Nanobody substitutions against a clostridial DUF4879 protein

The target is a DUF4879 domain-containing protein from Clostridia, possibly one domain of it: MTVGSVSFAAPAAPLTDVMVYAVGSEQYGQYEYLDYDQIRTVEDHGGDPFYIVTADYGYSRQSSRIAKLNGIKLDYIGTEDIDTNGDSIVDVFLHYWDASGQTGGEFTYQATSENAPWNTYSDSIIIR

The starting nanobody, numbered sequentially rather than by an antibody scheme: QVQLQESGGGLVQAGGSLKLSCTASGLTLSRSLSGWFRQIARKKREFVASILGGGRYINYLDSVKGRFIISRDDAKNTLYLQMNSLKPEDTAVYYCAAREPLILKSTNSEYDYWGQGTQVTVSS

The predicted pose of the binder on its target:
Amino acid sequence: MTVGSVSFAAPAAPLTDVMVYAVGSEQYGQYEYLDYDQIRTVEDHGGDPFYIVTADYGYSRQSSRIAKLNGIKLDYIGTEDIDTNGDSIVDVFLHYWDASGQTGGEFTYQATSENAPWNTYSDSIIIR
Amino acid sequence: QVQLQESGGGLVQAGGSLKLSCTASGLTLSRSLSGWFRQIARKKREFVASILGGGRYINYLDSVKGRFIISRDDAKNTLYLQMNSLKPEDTAVYYCAAREPLILKSTNSEYDYWGQGTQVTVSS
Repeated sequence: MTVGSVSFAAPAAPLTDVMVYAVGSEQYGQYEYLDYDQIRTVEDHGGDPFYIVTADYGYSRQSSRIAKLNGIKLDYIGTEDIDTNGDSIVDVFLHYWDASGQTGGEFTYQATSENAPWNTYSDSIIIR
Repeated sequence: QVQLQESGGGLVQAGGSLKLSCTASGLTLSRSLSGWFRQIARKKREFVASILGGGRYINYLDSVKGRFIISRDDAKNTLYLQMNSLKPEDTAVYYCAAREPLILKSTNSEYDYWGQGTQVTVSS
């Protein structure tokens, strides 16, 4: 139990979408930022490090977050929280997935909303 | 060194339109969270609109939805706010703000960079 303050907030926003946000790797040397309608990376990726970043728009259940490259689950590294409207309630979550040591292929991500209506969203990209 | 510079404010009749601009240097808007806030006299600064990254995630204050349109020109590294159907209650100083994502650390989620503001006055 947190000591010092108690706040009553509205229920956390349901997940409304996910997307593949960025890909960064040794081969490219930086992050390539993706557009939401992009189906493959422009740049070639691979090596060590090799990270794929996914965005959740809203709150997803942690156990429902599944990232795969070429059908093989990737390890979760961490999350960056973003409060886009400055209300102290995080509304975008950037999750980092470790593909280090691999080369490109088909990347898929899915997550399920933590809150009603409990929808599952997915996105994919071909990483060159 | 990041700088944000707003322009396009002014005096307009109710029902009119204005387009605000915010030019950024030292920060690439297409890789950032950026947006507009406003300060109505004697009130707290309030969120107006935001756009994240390549334009995939846009939010608006409920009272401006359908009237205001946030957009960005990546070649000019410039953020815009098209304000239509303006009302006297939209009178405020409007601020451009930005935060750079992909830092992979625990953050306070606040916007890091702010412009100096541009006055919008809507007469009845």

All structures and outcomes here come from computation, and none has been measured in the laboratory.

1. We begin with L52Y and R56G in CDR2, a predicted loss against the starting design. One substitution adds an aromatic ring and the other removes a positive side chain. Neither nanobody can be placed reliably on the target, so contacts offer no explanation, and we keep the start.

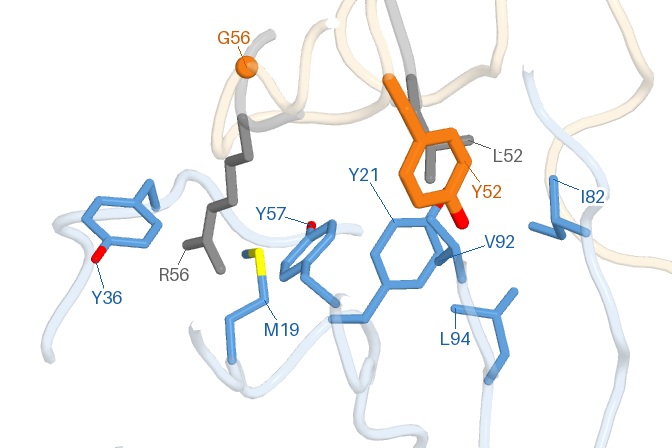
L52Y and R56G near target Met19, Tyr21 and Tyr57, with old side chains gray, new ones orange and target residues blue. Here and below, any dashes link polar atoms that lie close in one sampled model; the discussion ignores those that don't recur across predictions.

2. With G53S and G54N in CDR2, and K105S and S109T in CDR3, the variant is expected to be a stronger binder. A definite binding mode now emerges. The binder's Ser53 hydrogen-bonds to target Tyr21, while its Asn54 rests against target Met19 and hydrogen-bonds to target Tyr57. Its Thr109 meets target Asp81, and its Ser105 just grazes target Thr79. Polar side chains replacing glycines may help anchor CDR2, though we cannot divide the credit. All four carry forward in the current lead.

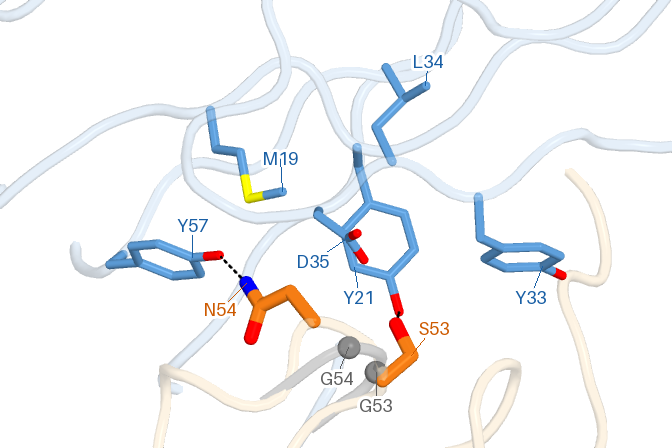
G53S and G54N with target Met19, Tyr21, Tyr33 and Tyr57.

3. Next come N59T in CDR2 and T109Y in CDR3, and the predicted loss is large. In the current lead, binder Asn59 hydrogen-bonds to target Thr84 and Asp91. The variant has no dependable placement. Threonine may be too short to bridge those partners, or tyrosine too bulky beside target Asp81.

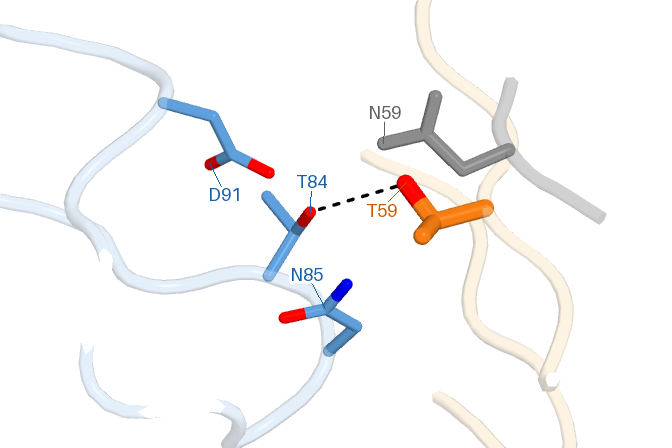
N59T with target Thr84, Asn85 and Asp91.

4. The combination S50T, S53N, L104Y and S105E is expected to be a much weaker binder, with its position on the target uncertain. It alters the two CDR2 serines that hydrogen-bond to the target's Thr84 backbone and Tyr21, and the CDR3 leucine lying against target Gly78 and Tyr96. Every replacement is bigger, so crowding is plausible but unproven.

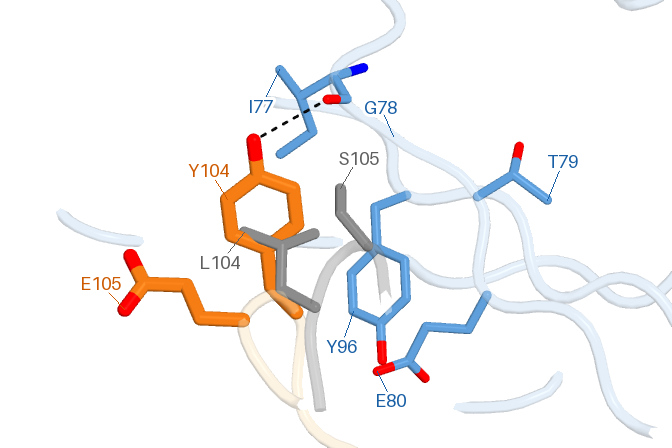
L104Y and S105E with target Gly78, Thr79, Glu80 and Tyr96.

5. S50T paired with Y57F gives a large predicted loss. The binder's Tyr57 sits against the target's own Tyr57, Thr84 and Val92, and hydrogen-bonds to target Asp91. Phenylalanine keeps the ring but lacks the hydroxyl, while threonine adds a methyl beside target Thr84. With no clear binding mode left, either could be responsible.

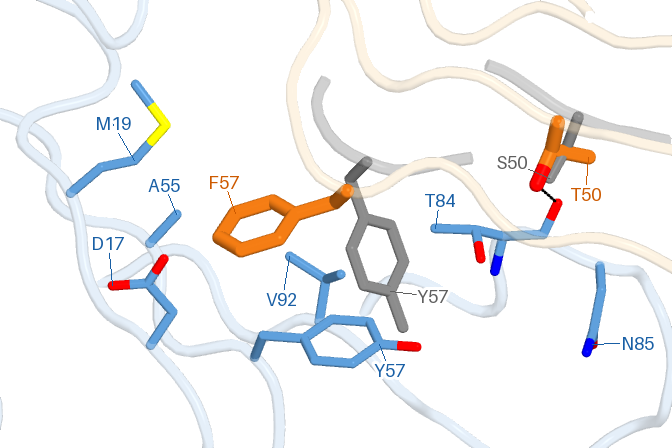
Y57F and S50T with target Tyr57, Thr84 and Val92.

6. For N54D and N59D, we again see a large predicted loss, and no settled complex. These binder asparagines hydrogen-bond to target Tyr57, and to target Thr84 and Asp91, respectively. Aspartate has a similar shape, but its side chain cannot donate a hydrogen bond, and at position 59 it would probably be repelled by target Asp91.

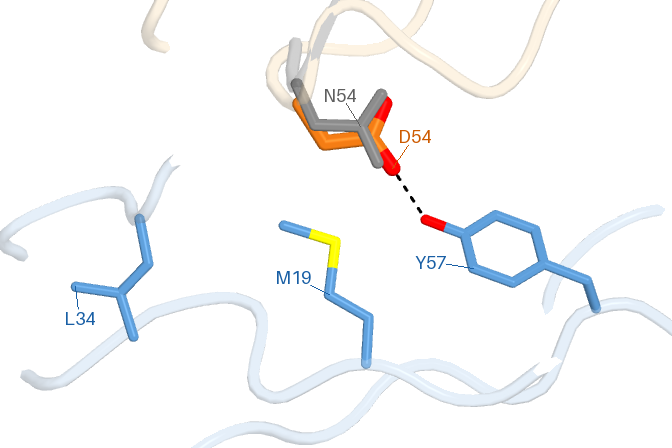
N54D with target Met19, Leu34 and Tyr57.

7. S53E with I103L is expected to bind far more weakly, and cannot be positioned with confidence. Binder Ile103 hydrogen-bonds to target Glu80 through its backbone, which leucine could also do in principle. That makes the long, charged glutamate, replacing the serine at target Tyr21, the likelier suspect.

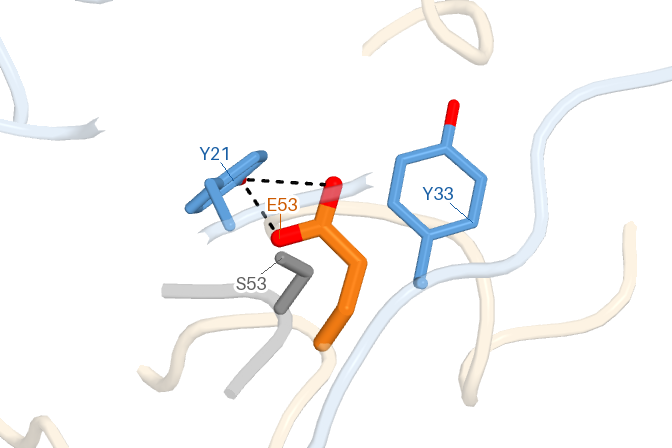
S53E with target Tyr21 and Tyr33.

8. Now take L33Y, Y57F, N59A and R99K, spanning all three CDRs: a large predicted loss, with no reliable placement. The first enlarges a CDR1 residue touching target Thr84, and the next two remove groups that hydrogen-bond to target Asp91. Binder Arg99 forms a salt bridge with target Glu80 and a hydrogen bond to the Asp81 backbone. Lysine keeps the charge but may not manage both.

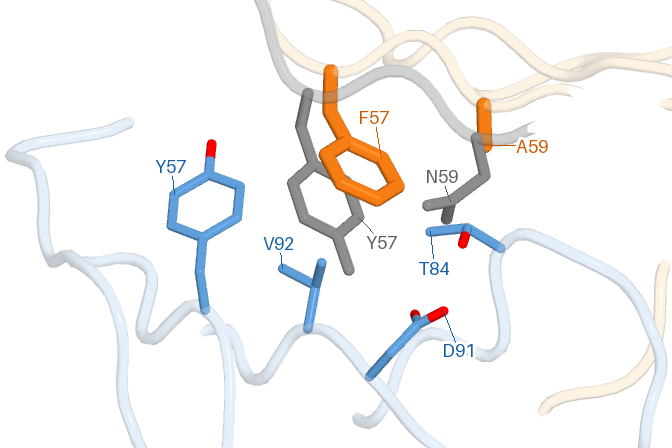
Y57F and N59A with target Tyr57, Thr84, Asp91 and Val92.

9. Y57G and L102M yield what is expected to be a weaker binder, again without a defined binding mode. Glycine discards the whole CDR2 tyrosine side chain. In CDR3, binder Leu102 nestles among target Tyr21, Tyr31 and Tyr33, where flexible methionine may fit less snugly. Why the setback is milder than with the subtler changes at position 57 is unclear.

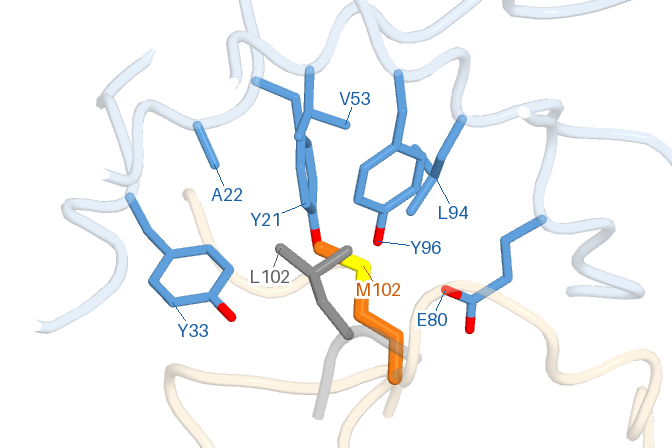
L102M with target Tyr21, Tyr33, Val53 and Tyr96.

10. Two CDR3 substitutions, P101L and L104P, bring a large predicted gain. Binder Pro101 only brushed target Tyr33. Leucine, which has the backbone NH that proline lacks, now makes a backbone hydrogen bond to that tyrosine and leans on target Ile82. Position 104 gives up target Gly78 and Tyr96, but binder Leu102 picks up Tyr96 and Val53, and takes over from binder Ile103 in hydrogen-bonding to target Glu80. The loop seems to reseat itself more favorably, and this pair enters the current lead.

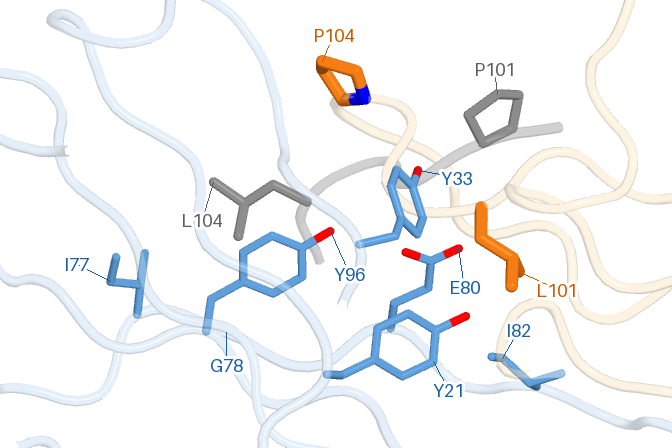
P101L and L104P with target Tyr33, Gly78, Ile82 and Tyr96.

11. S50F, L52F, N54W and R56H fill CDR2 with rings, and the result is expected to be a much weaker binder. New contacts do appear, including binder Phe52 with target Ile82 and Val92, and binder Trp54 with target Leu34 and Asp35. But CDR2 loses hydrogen bonds to target Tyr21, Tyr57, Thr84 and Asp91, plus the salt bridge from binder Arg56 to target Asp37. Extra bulk apparently cannot replace that polar network.

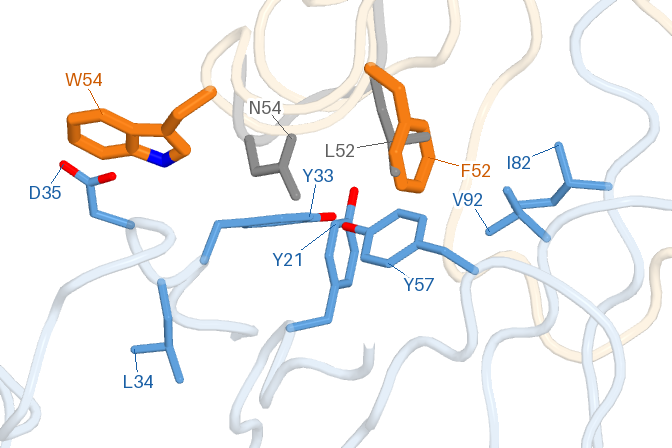
L52F and N54W with target Tyr21, Leu34, Asp35, Tyr57 and Ile82.

12. With Y57S, N59H, T109H and Y111R, the predicted loss is large and the placement uncertain. Three of the replaced residues converge on target Thr84, including the CDR3 Tyr111, which lies against it and hydrogen-bonds to its backbone. Disturbing that shared site from several sides is a reasonable explanation.

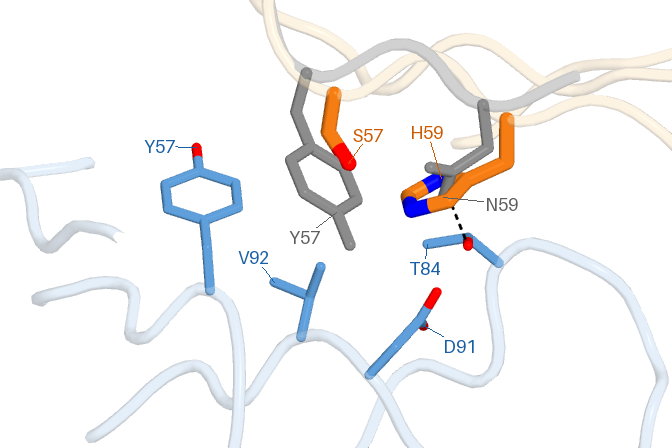
Y57S and N59H with target Tyr57, Thr84, Asp91 and Val92.

13. N54I and S106Y amount to a predicted loss. Binder position 106 scarcely reaches target Glu80 with either side chain. Isoleucine at 54 contacts target Asp35, abandoning target Met19 and the hydrogen bond to target Tyr57. Binder Leu52, Leu101 and Leu102 each lose an interaction with a target tyrosine too, suggesting that the asparagine helps position the wider interface.

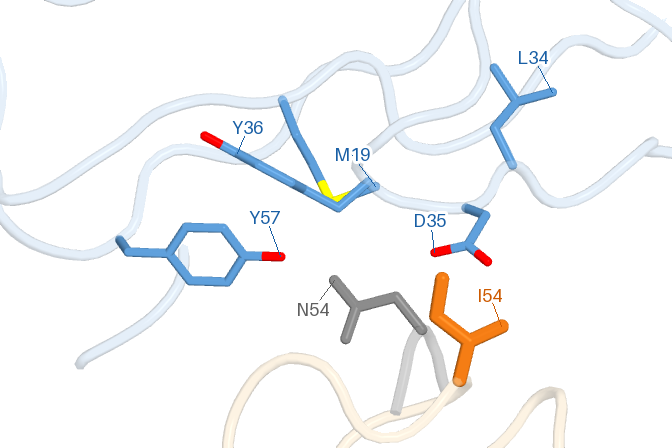
N54I with target Met19, Asp35 and Tyr57.

14. The variant carrying R56F and P104A is expected to be a stronger binder. Binder Arg56 touched target Tyr36 and paired with target Asp37. Phenylalanine forfeits the salt bridge but lies against target Met19, Tyr36 and Tyr57, a patch well suited to a ring. Binder Arg31 gains a hydrogen bond to target Gln30, while binder Ser50 loses its bond to target Thr84 and binder Asn54 leaves target Met19. Position 104 has no persistent contact either way, so phenylalanine is the likelier contributor. Both join the current lead.

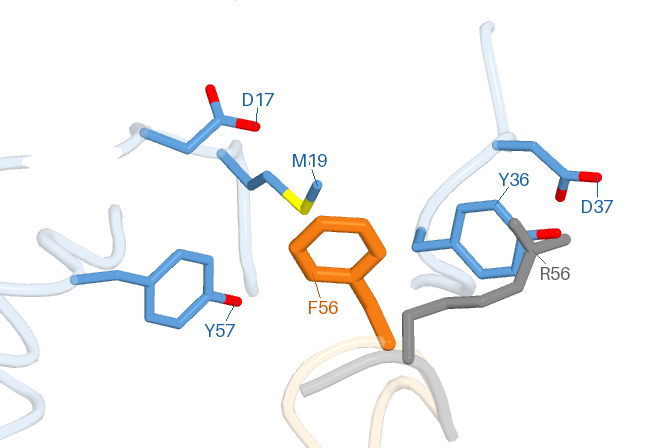
R56F with target Met19, Tyr36, Asp37 and Tyr57.

15. From N54Y, R99E, L101I and L102I we get a large predicted loss, with no trustworthy binding mode. Glutamate at 99 would face target Glu80 with like charge. The isoleucines branch nearer the backbone and may fit poorly by the target's Ile82 and tyrosine cluster, and the asparagine that bonds to target Tyr57 is gone. Any of these might contribute.

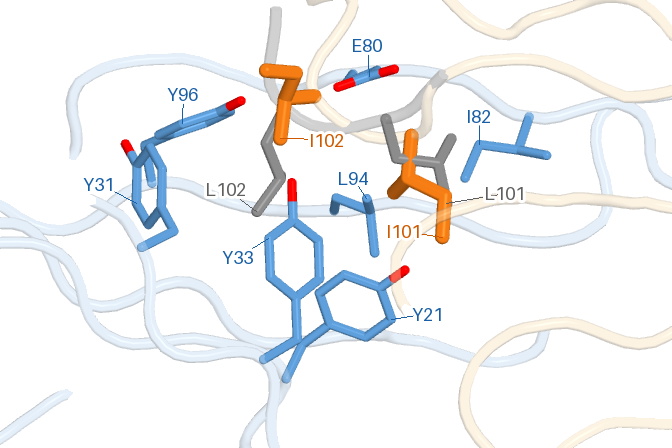
L101I and L102I, laid onto the earlier design's pose, with target Tyr21, Tyr31, Tyr33 and Ile82.

16. F56A with D112A is expected to be a weaker binder. Binder position 112 makes no lasting contact before or after. Alanine at 56 keeps target Met19 but loses Tyr36 and Tyr57, and binder Leu52 and Asn54 also lose their hold on target Tyr57. Binder Ser50 regains its hydrogen bond to target Thr84, evidently too little to compensate. This supports a role for the ring at 56.

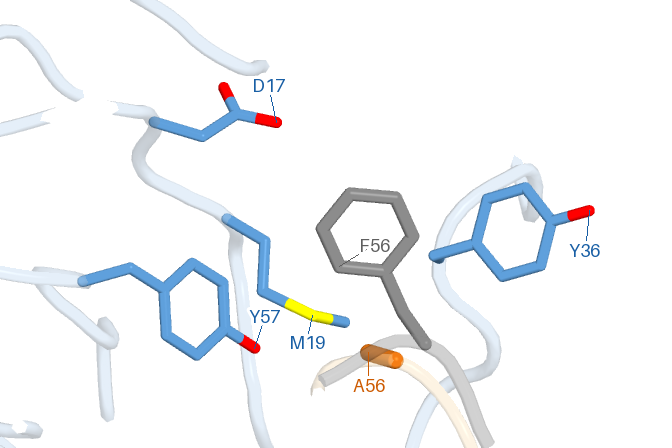
F56A with target Met19, Tyr36 and Tyr57.

17. S50V and R99G produce a large predicted loss. Valine touches target Thr84 just as serine did, whereas glycine surrenders the salt bridge to target Glu80 and the hydrogen bond to the target's Asp81 backbone. Hydrogen bonds from binder Arg31 and Asn59 to target Gln30 and Thr84 also disappear. The missing arginine is the more probable cause.

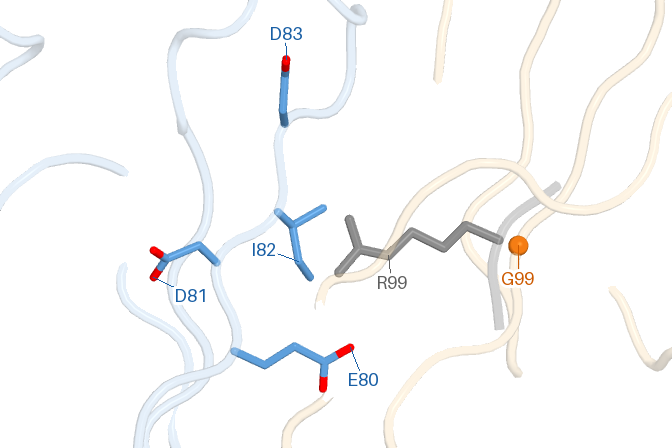
R99G with target Glu80, Asp81 and Ile82.

18. L52D and L102W give a variant expected to be a far weaker binder, with no convincing placement. Aspartate brings a charge where binder Leu52 lay against target Tyr21 and Tyr57. Tryptophan may overfill the space that binder Leu102 occupies among target Tyr21, Tyr31, Tyr33, Val53 and Tyr96.

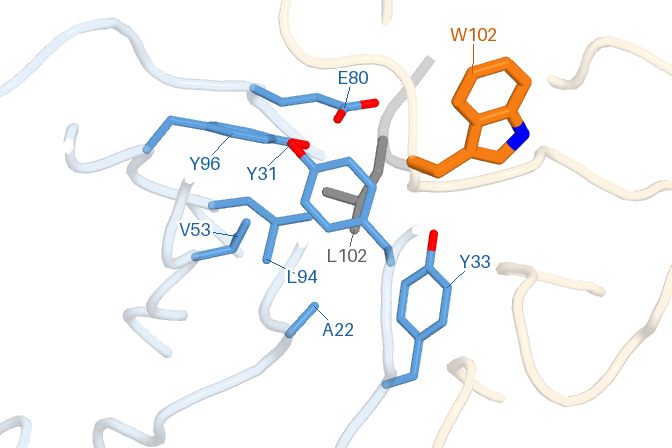
L102W with target Tyr31, Tyr33, Val53 and Tyr96.

The best design overall is variant 14, which carries G53S, G54N, R56F, P101L, L104A, K105S and S109T. It has a confidently modelled interface and is expected to be a much stronger binder than the start: QVQLQESGGGLVQAGGSLKLSCTASGLTLSRSLSGWFRQIARKKREFVASILSNGFYINYLDSVKGRFIISRDDAKNTLYLQMNSLKPEDTAVYYCAARELLIASSTNTEYDYWGQGTQVTVSS

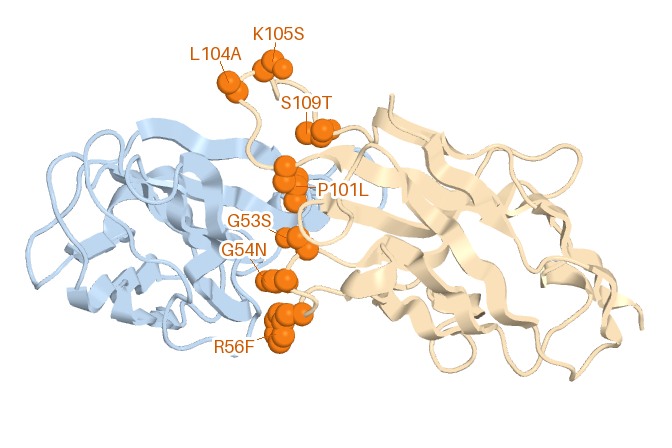
The final complex, with the target pale blue, the binder pale orange and side chains that differ from the start as orange spheres.

So what does this target want? On its tyrosine-rich strands and neighboring loops, the predictions favor well-fitted nonpolar side chains: binder Leu102 in the tyrosine cluster, Leu101 against target Ile82, Leu52 against target Tyr21 and Tyr57, and Phe56 across target Met19, Tyr36 and Tyr57. Beside these, they favor small hydrogen-bonding residues, binder Ser53 and Asn54.

At the target's acidic stretch from Glu80 to Asp91, they favor binder Arg99 for the salt bridge, and Tyr57, Asn59 and Tyr111 for hydrogen bonds around target Thr84 and Asp91. They disfavor new negative charges at these sites, proline at 101, and bulk that displaces hydrogen bonds. Since every variant combines substitutions, each single-position preference remains an inference.